# Tuning a nanobody against a phosphopantetheine-binding protein

The target was a phosphopantetheine-binding protein from Saccharophagus degradans, or possibly one domain of it. Its site spanned helices and loops, mixing hydrophobic residues such as leucine, methionine and phenylalanine with several acidic ones.

Target sequence: MSDQKQELTSWVVSQVSQLLMISEEDISTQANFFELGLDSQDHMAIIADLNEKLGTQFKTKVVDEHGTIEKLVAYVVENANEAQAV

Starting nanobody: QVQLVESGGGLVRTGGSLRLSCAASGSFSEIALTKWYRQAPGLQREWIATIRYDGRAFYASSVEGRFTGSRENEETVYLYLNNLEPEDTAVYYCEVYLRRSSRSYWGQGTQVTVSS

In the starting model, the binder's CDR2 lay across the target's Phe34 to Asp42 stretch and reached Leu19 to Met21. CDR1 met target Ile22, CDR3 covered target Met21, Ile22 and Asp26, and the framework's Trp47 rested on target Phe34 and Glu35.

All structures and outcomes here were computed, and none was checked by experiment. Every change was made in the nanobody, each variant starting from the running best.

## The CDR2 and CDR3 contacts

Variant 1 changed tyrosine 53 to serine and serine 102 to glycine. The complex was predicted to be more stable, and both changes were carried forward. Binder Tyr53 had packed against target Met21, which serine only grazed, while position 102 stayed in light contact with target Ser23, Glu25 and Asp26. These contacts did not explain the gain, and neither change could be credited alone.

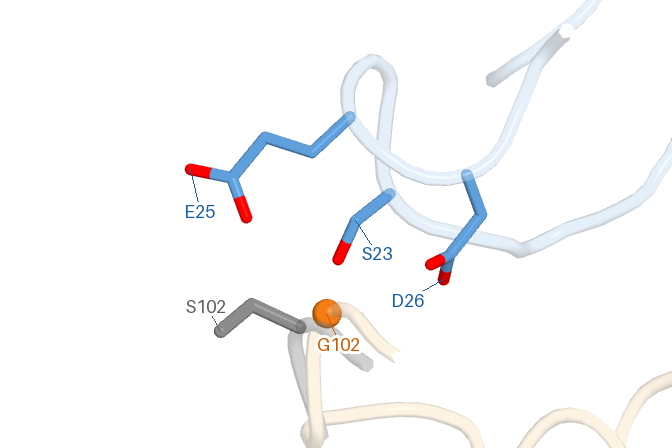
Serine 102 to glycine, with the old side chain in gray, the new residue in orange and target Ser23, Glu25 and Asp26 in blue. Dashes in these pictures mark polar contacts in a single prediction; only those that persist from model to model count as bonds in the text.

Variant 2, threonine 50 to arginine plus glycine 102 to leucine, showed a large loss in predicted affinity. Binder Thr50 had hydrogen-bonded to the backbone of target Glu35 and sat against Gly37. The variant could not be placed reliably, so crowding by either larger side chain was only a guess.

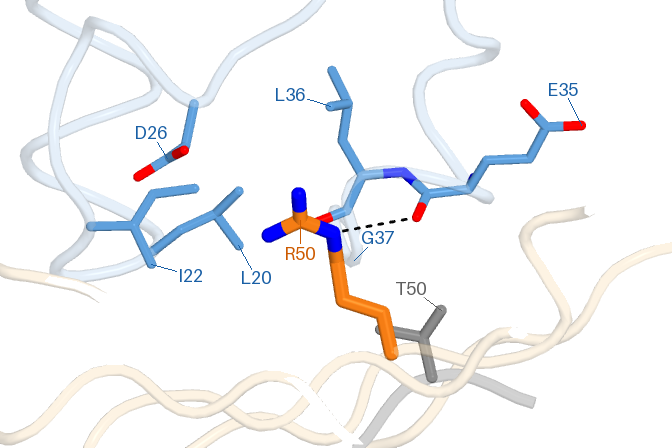
Threonine 50 to arginine, shown with target residues including Glu35, Leu36 and Gly37.

Variant 3, tyrosine 97 to aspartate, reduced modelled binding relative to the running best. A ring that had leaned on target Asp26 gave way to a carboxylate, which probably repelled it. Binder Tyr37 gained a hydrogen bond to target Glu35, but packing on target Ile22 and Leu20 was lost, as was the salt bridge from binder Arg56 to target Asp42.

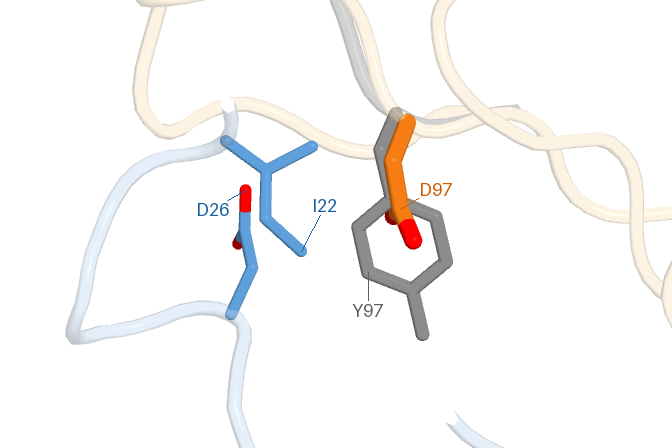
Tyrosine 97 to aspartate beside target Ile22 and Asp26.

Variant 4 combined serine 53 to tyrosine, arginine 99 to glycine and serine 101 to proline, giving a less stable predicted complex. The restored tyrosine packed on target Met21 again, while position 99 gave up its own packing there. Binder Pro101 merely brushed target Ser23 and Glu25, and the backbone hydrogen bond from binder Arg103 to target Asp26 disappeared, perhaps because CDR3 had shifted.

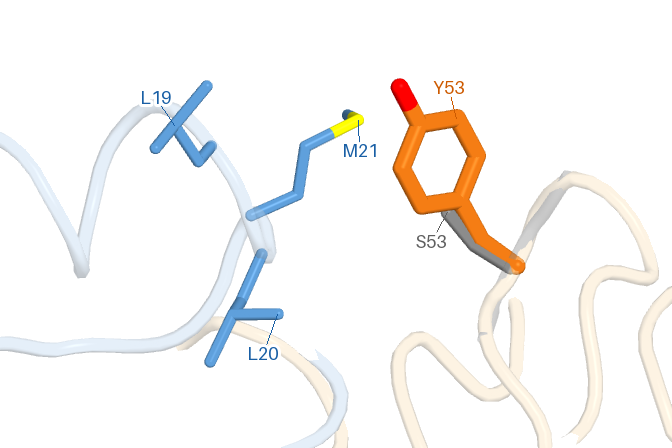
Serine 53 to tyrosine near target Leu19, Leu20 and Met21.

Variant 5, arginine 52 to leucine with arginine 103 to histidine, lost predicted affinity. Binder Arg52 had hydrogen-bonded to the backbone of target Leu19 and Gly37, packed against Leu20 and Gly37, and formed a salt bridge with Asp42. Leucine, with no charge or side-chain donors, only skimmed target Gly37. Binder His103 lacked the backbone bond to target Asp26, and binder Arg56 lost its bridge to target Asp42.

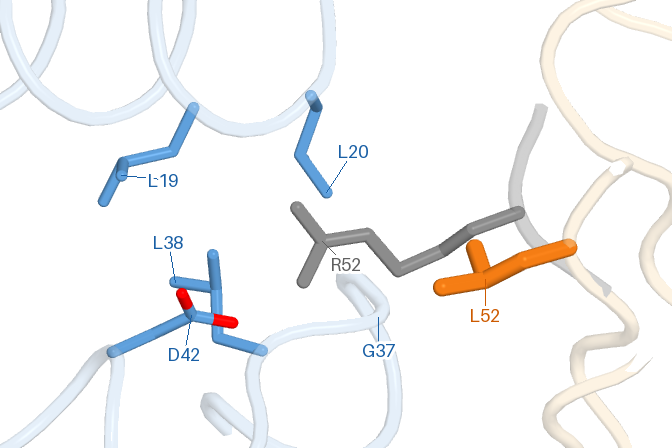
Arginine 52 to leucine among target Leu19, Leu20, Gly37 and Asp42.

Variant 6 changed arginine 52 to serine, phenylalanine 58 to arginine and tyrosine 97 to histidine, which sharply reduced predicted binding. No trustworthy complex emerged. The binder had given up its Arg52 network, the ring covering target Phe34 and Gly37 to Asp39, and the tyrosine against target Asp26 all at once, so the blame could not be divided.

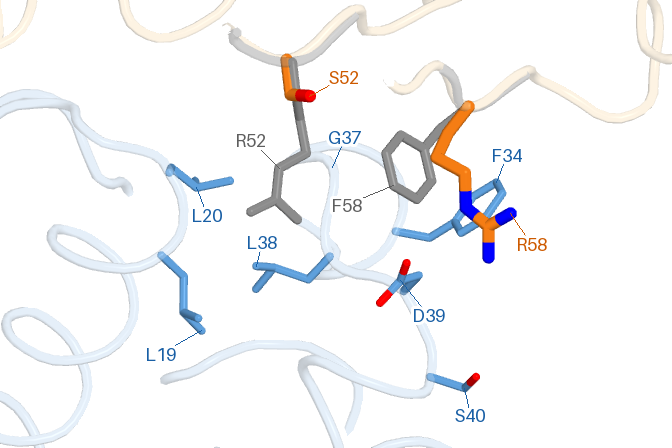
Phenylalanine 58 to arginine and arginine 52 to serine, laid onto the earlier design's pose, with target Leu19, Phe34, Gly37 and Asp39.

## Around the target's Phe34 to Asp42 stretch

Variant 7, lysine 35 to alanine, made the modelled complex less stable. The lysine had made only glancing contact with target Glu35 and Leu36, and alanine made no lasting contact. So little touch hardly explained the loss, though a positive charge may have suited this acidic surface.

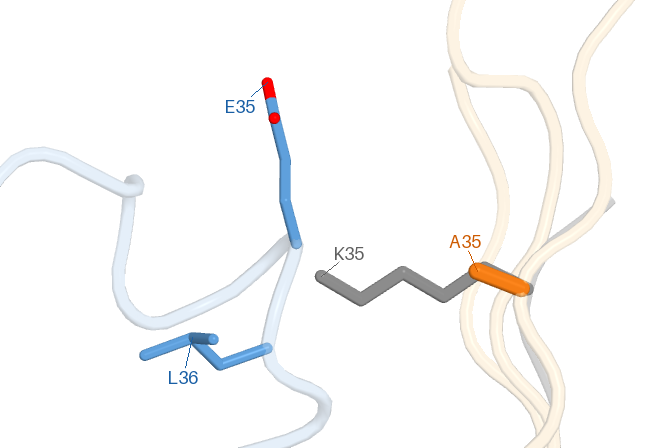
Lysine 35 to alanine, shown with target Glu35 and Leu36.

Variant 8, phenylalanine 58 to valine, brought a gain in predicted affinity and became the running best. Valine still packed on target Phe34, Gly37 and Asp39 but no longer on Leu38, and binder Arg52 stopped packing on target Gly37. The gain therefore did not trace to any new contact. A compact, branched side chain may simply have fitted this surface more comfortably than a ring.

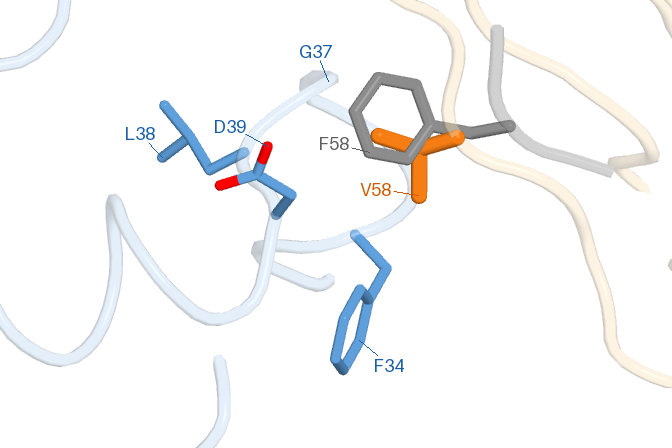
Phenylalanine 58 to valine, with target Phe34, Gly37, Leu38 and Asp39.

Variant 9, arginine 52 to serine, greatly weakened computed binding. The model found no convincing way to dock it. Serine was presumably too short to reach the backbone of target Leu19 and Gly37, and it had no charge to pair with Asp42. Because this change came alone, it showed how heavily the prediction depended on the arginine.

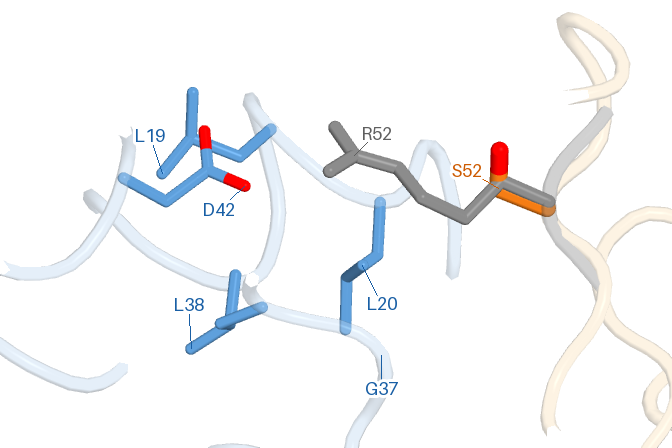
Arginine 52 to serine, laid onto the earlier design's pose, with target Leu19, Leu20, Gly37 and Asp42.

## CDR1 and CDR3 over the target's Met21 to Asp26

Variant 10 changed alanine 32 to tyrosine, and the complex was expected to be far less stable. The alanine had sat at the fringe of target Leu20, Met21 and Ile22. The variant had no dependable bound structure, possibly because there was no room for a ring.

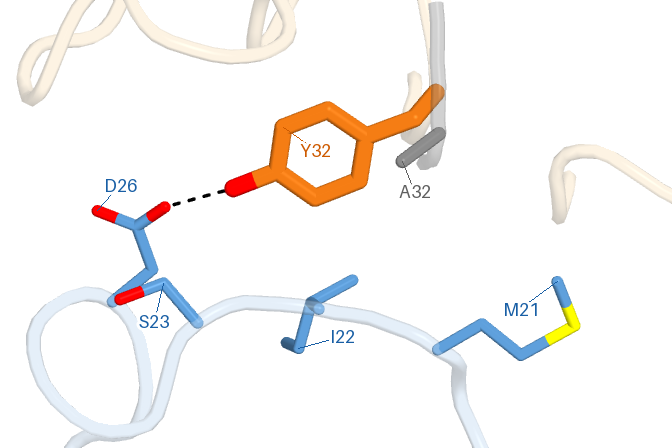
Alanine 32 to tyrosine near target Met21, Ile22, Ser23 and Asp26.

Variant 11 combined serine 53 to isoleucine, tyrosine 97 to lysine and arginine 99 to phenylalanine, with a large drop in predicted affinity. Binder Ile53 only grazed target Met21, and binder Phe99 packed on it as arginine had. Despite its complementary charge, binder Lys97 scarcely reached target Asp26, whose hydrogen bond moved from the binder's backbone at Arg103 to Gly102.

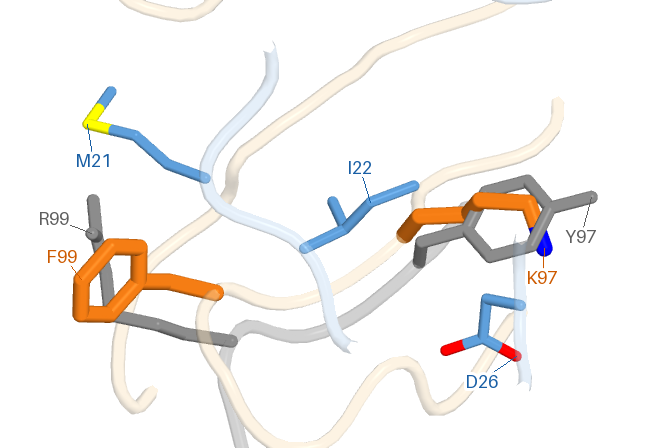
Tyrosine 97 to lysine and arginine 99 to phenylalanine, with target Met21, Ile22 and Asp26.

Variant 12, alanine 32 to isoleucine, reduced predicted binding. Isoleucine made real hydrophobic contact with target Ile22, but binder Arg99 no longer packed on target Met21. Together with the tyrosine result, this suggested that bulk at position 32 disturbed more than it added.

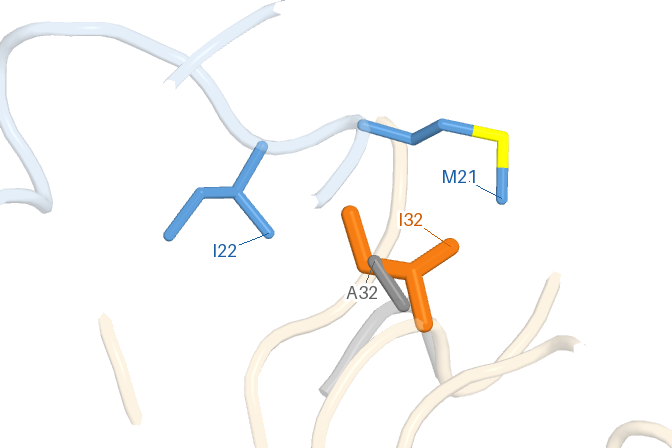
Alanine 32 to isoleucine beside target Met21 and Ile22.

Variant 13, alanine 32 to glycine plus leucine 33 to methionine, left the modelled complex much less stable. Glycine had no steady contact, while methionine kept target Ile22 and added Leu20. Binder Tyr37 gained a hydrogen bond to target Glu35. In the binder's CDR3, however, Arg99 lost its packing on target Met21 and Arg103 its bond to target Asp26, which may have outweighed the additions.

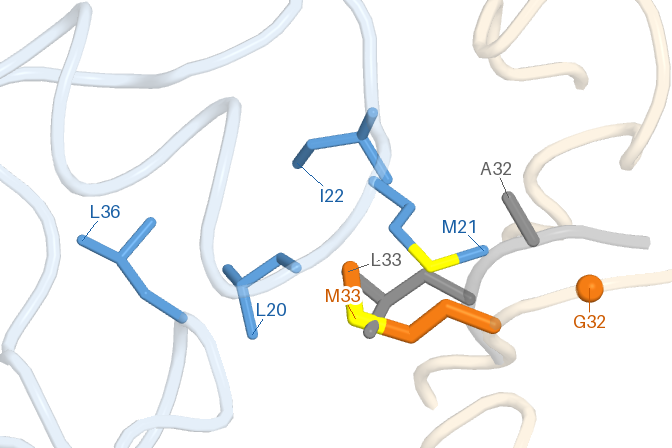
Leucine 33 to methionine and alanine 32 to glycine, with target Leu20, Met21, Ile22 and Leu36.

Variant 14, leucine 33 to glutamine with arginine 103 to valine, suffered a large loss in computed affinity. Glutamine stayed on target Ile22 and hydrogen-bonded to the backbone of Leu36, and binder Tyr37 again bonded to target Glu35. Valine lacked the backbone bond to target Asp26, and binder Arg99 slipped off target Met21. Either a polar group in a greasy spot or a disturbed CDR3 could have been responsible.

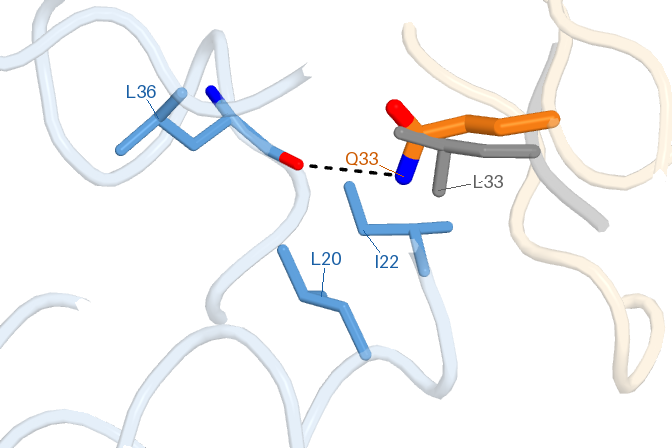
Leucine 33 to glutamine among target Leu20, Ile22 and Leu36.

Variant 15 changed tyrosine 97 to glycine, glycine 102 to leucine and arginine 103 to asparagine, strongly reducing predicted binding. All three original residues had been near target Asp26, with the tyrosine packed against it and the arginine's backbone bonded to it. The variant's placement was too uncertain to reveal new contacts.

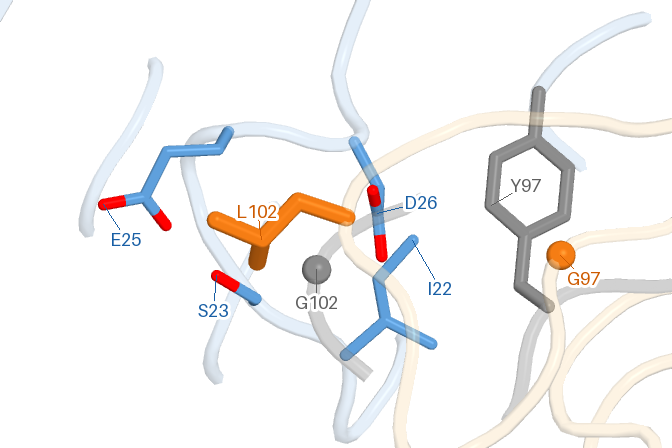
Glycine 102 to leucine and tyrosine 97 to glycine, with target Ile22, Ser23, Glu25 and Asp26.

Variant 16, tyrosine 97 to arginine, gave a far less stable predicted complex. Arginine kept the packing on target Asp26 and even added a salt bridge, but the backbone of binder Arg103 lost its bond to that same aspartate. The new pairing may have displaced a more useful one. Neither an acid nor a base had been able to stand in for the neutral ring.

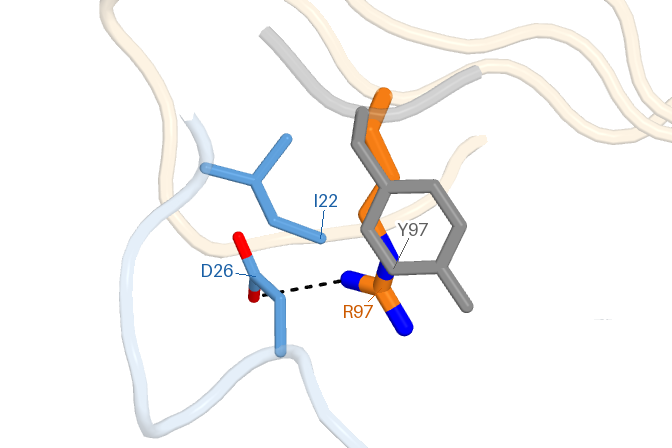
Tyrosine 97 to arginine next to target Ile22 and Asp26.

## The CDR2 face and its CDR3 neighbors

Variant 17, valine 58 to alanine, lost predicted affinity. Alanine still met target Phe34 but no longer packed on Gly37 or Asp39. Since valine had also outdone phenylalanine, the position seemed to prefer an intermediate size.

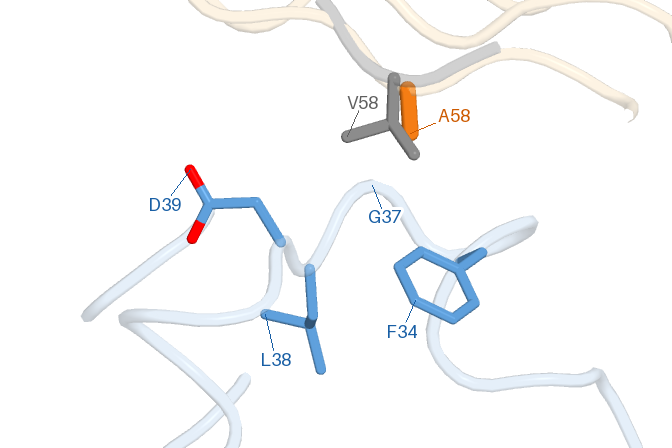
Valine 58 to alanine, with target Phe34, Gly37, Leu38 and Asp39.

Variant 18 combined arginine 52 to tyrosine, tyrosine 97 to lysine and serine 104 to arginine, and modelled binding fell steeply. No credible binding mode remained. Binder Ser104 had only brushed target Asp26, so the likelier causes were the removal of binder Arg52 and Tyr97, each already costly to replace alone.

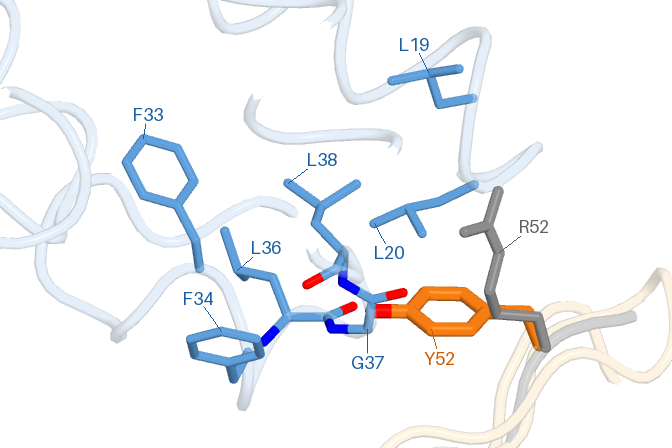
Arginine 52 to tyrosine, laid onto the earlier design's pose, with target Leu19, Leu20, Phe34 and Gly37.

Variant 19 changed serine 53 to histidine, valine 58 to threonine and arginine 99 to glycine. The complex was predicted to be more stable, and all three changes were kept. Histidine packed on target Met21, while glycine only skimmed target Met21, Ile22 and Ser23. Threonine, shaped like valine but bearing a hydroxyl, preserved the packing on target Phe34, Gly37 and Asp39 and added a hydrogen bond to the backbone of Phe34. Both new contacts plausibly helped, though neither was isolated.

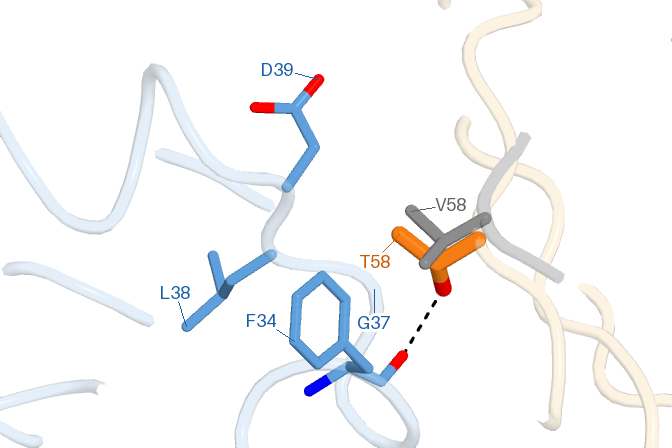
Valine 58 to threonine, with target Phe34, Gly37, Leu38 and Asp39.

## The whole interface

Variant 19 was the best design overall, predicted to bind far better than the start. It differed from the starting nanobody at His53, Thr58, Gly99 and Gly102.

Final nanobody: QVQLVESGGGLVRTGGSLRLSCAASGSFSEIALTKWYRQAPGLQREWIATIRHDGRATYASSVEGRFTGSRENEETVYLYLNNLEPEDTAVYYCEVYLGRSGRSYWGQGTQVTVSS

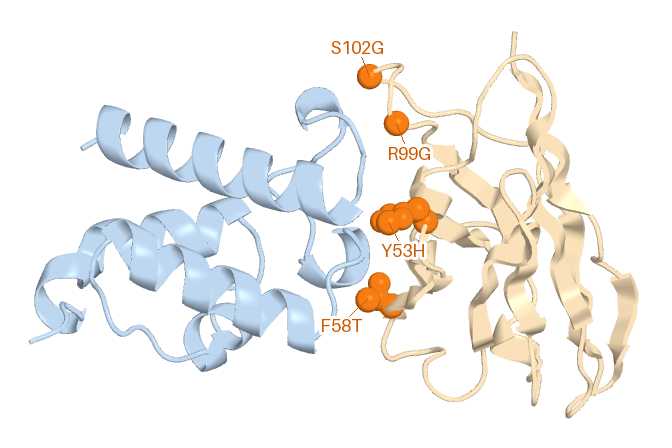
The final complex, with the target in pale blue, the binder in pale orange and side chains that differ from the start as orange spheres.

The predictions favored an interface built around the binder's Arg52, whose length and charge let it join the target's backbone at Leu19 and Gly37 while pairing with Asp42. Nearby, binder Thr50 bonded to the backbone of target Glu35. Binder Arg56 bridged to target Asp39 and Asp42, and binder Trp47 covered target Phe34 and Glu35, although those two binder positions were never varied. Position 58 did best with a compact, branched side chain, valine or threonine.

On the other side of the site, the models preferred a binder with tyrosine at 97 against target Ile22 and Asp26, alanine at 32, and lysine rather than alanine at 35. The best design also had Leu33 on target Ile22, His53 on target Met21, and the backbone of Arg103 bonded to target Asp26, though these positions were only changed in combination with others.

The predictions argued against replacing binder Arg52, adding bulk at 32, putting either charge at 97, or shrinking 58 to alanine. They also disfavored new hydrogen bonds and salt bridges that came at the expense of CDR3's existing hold on target Asp26.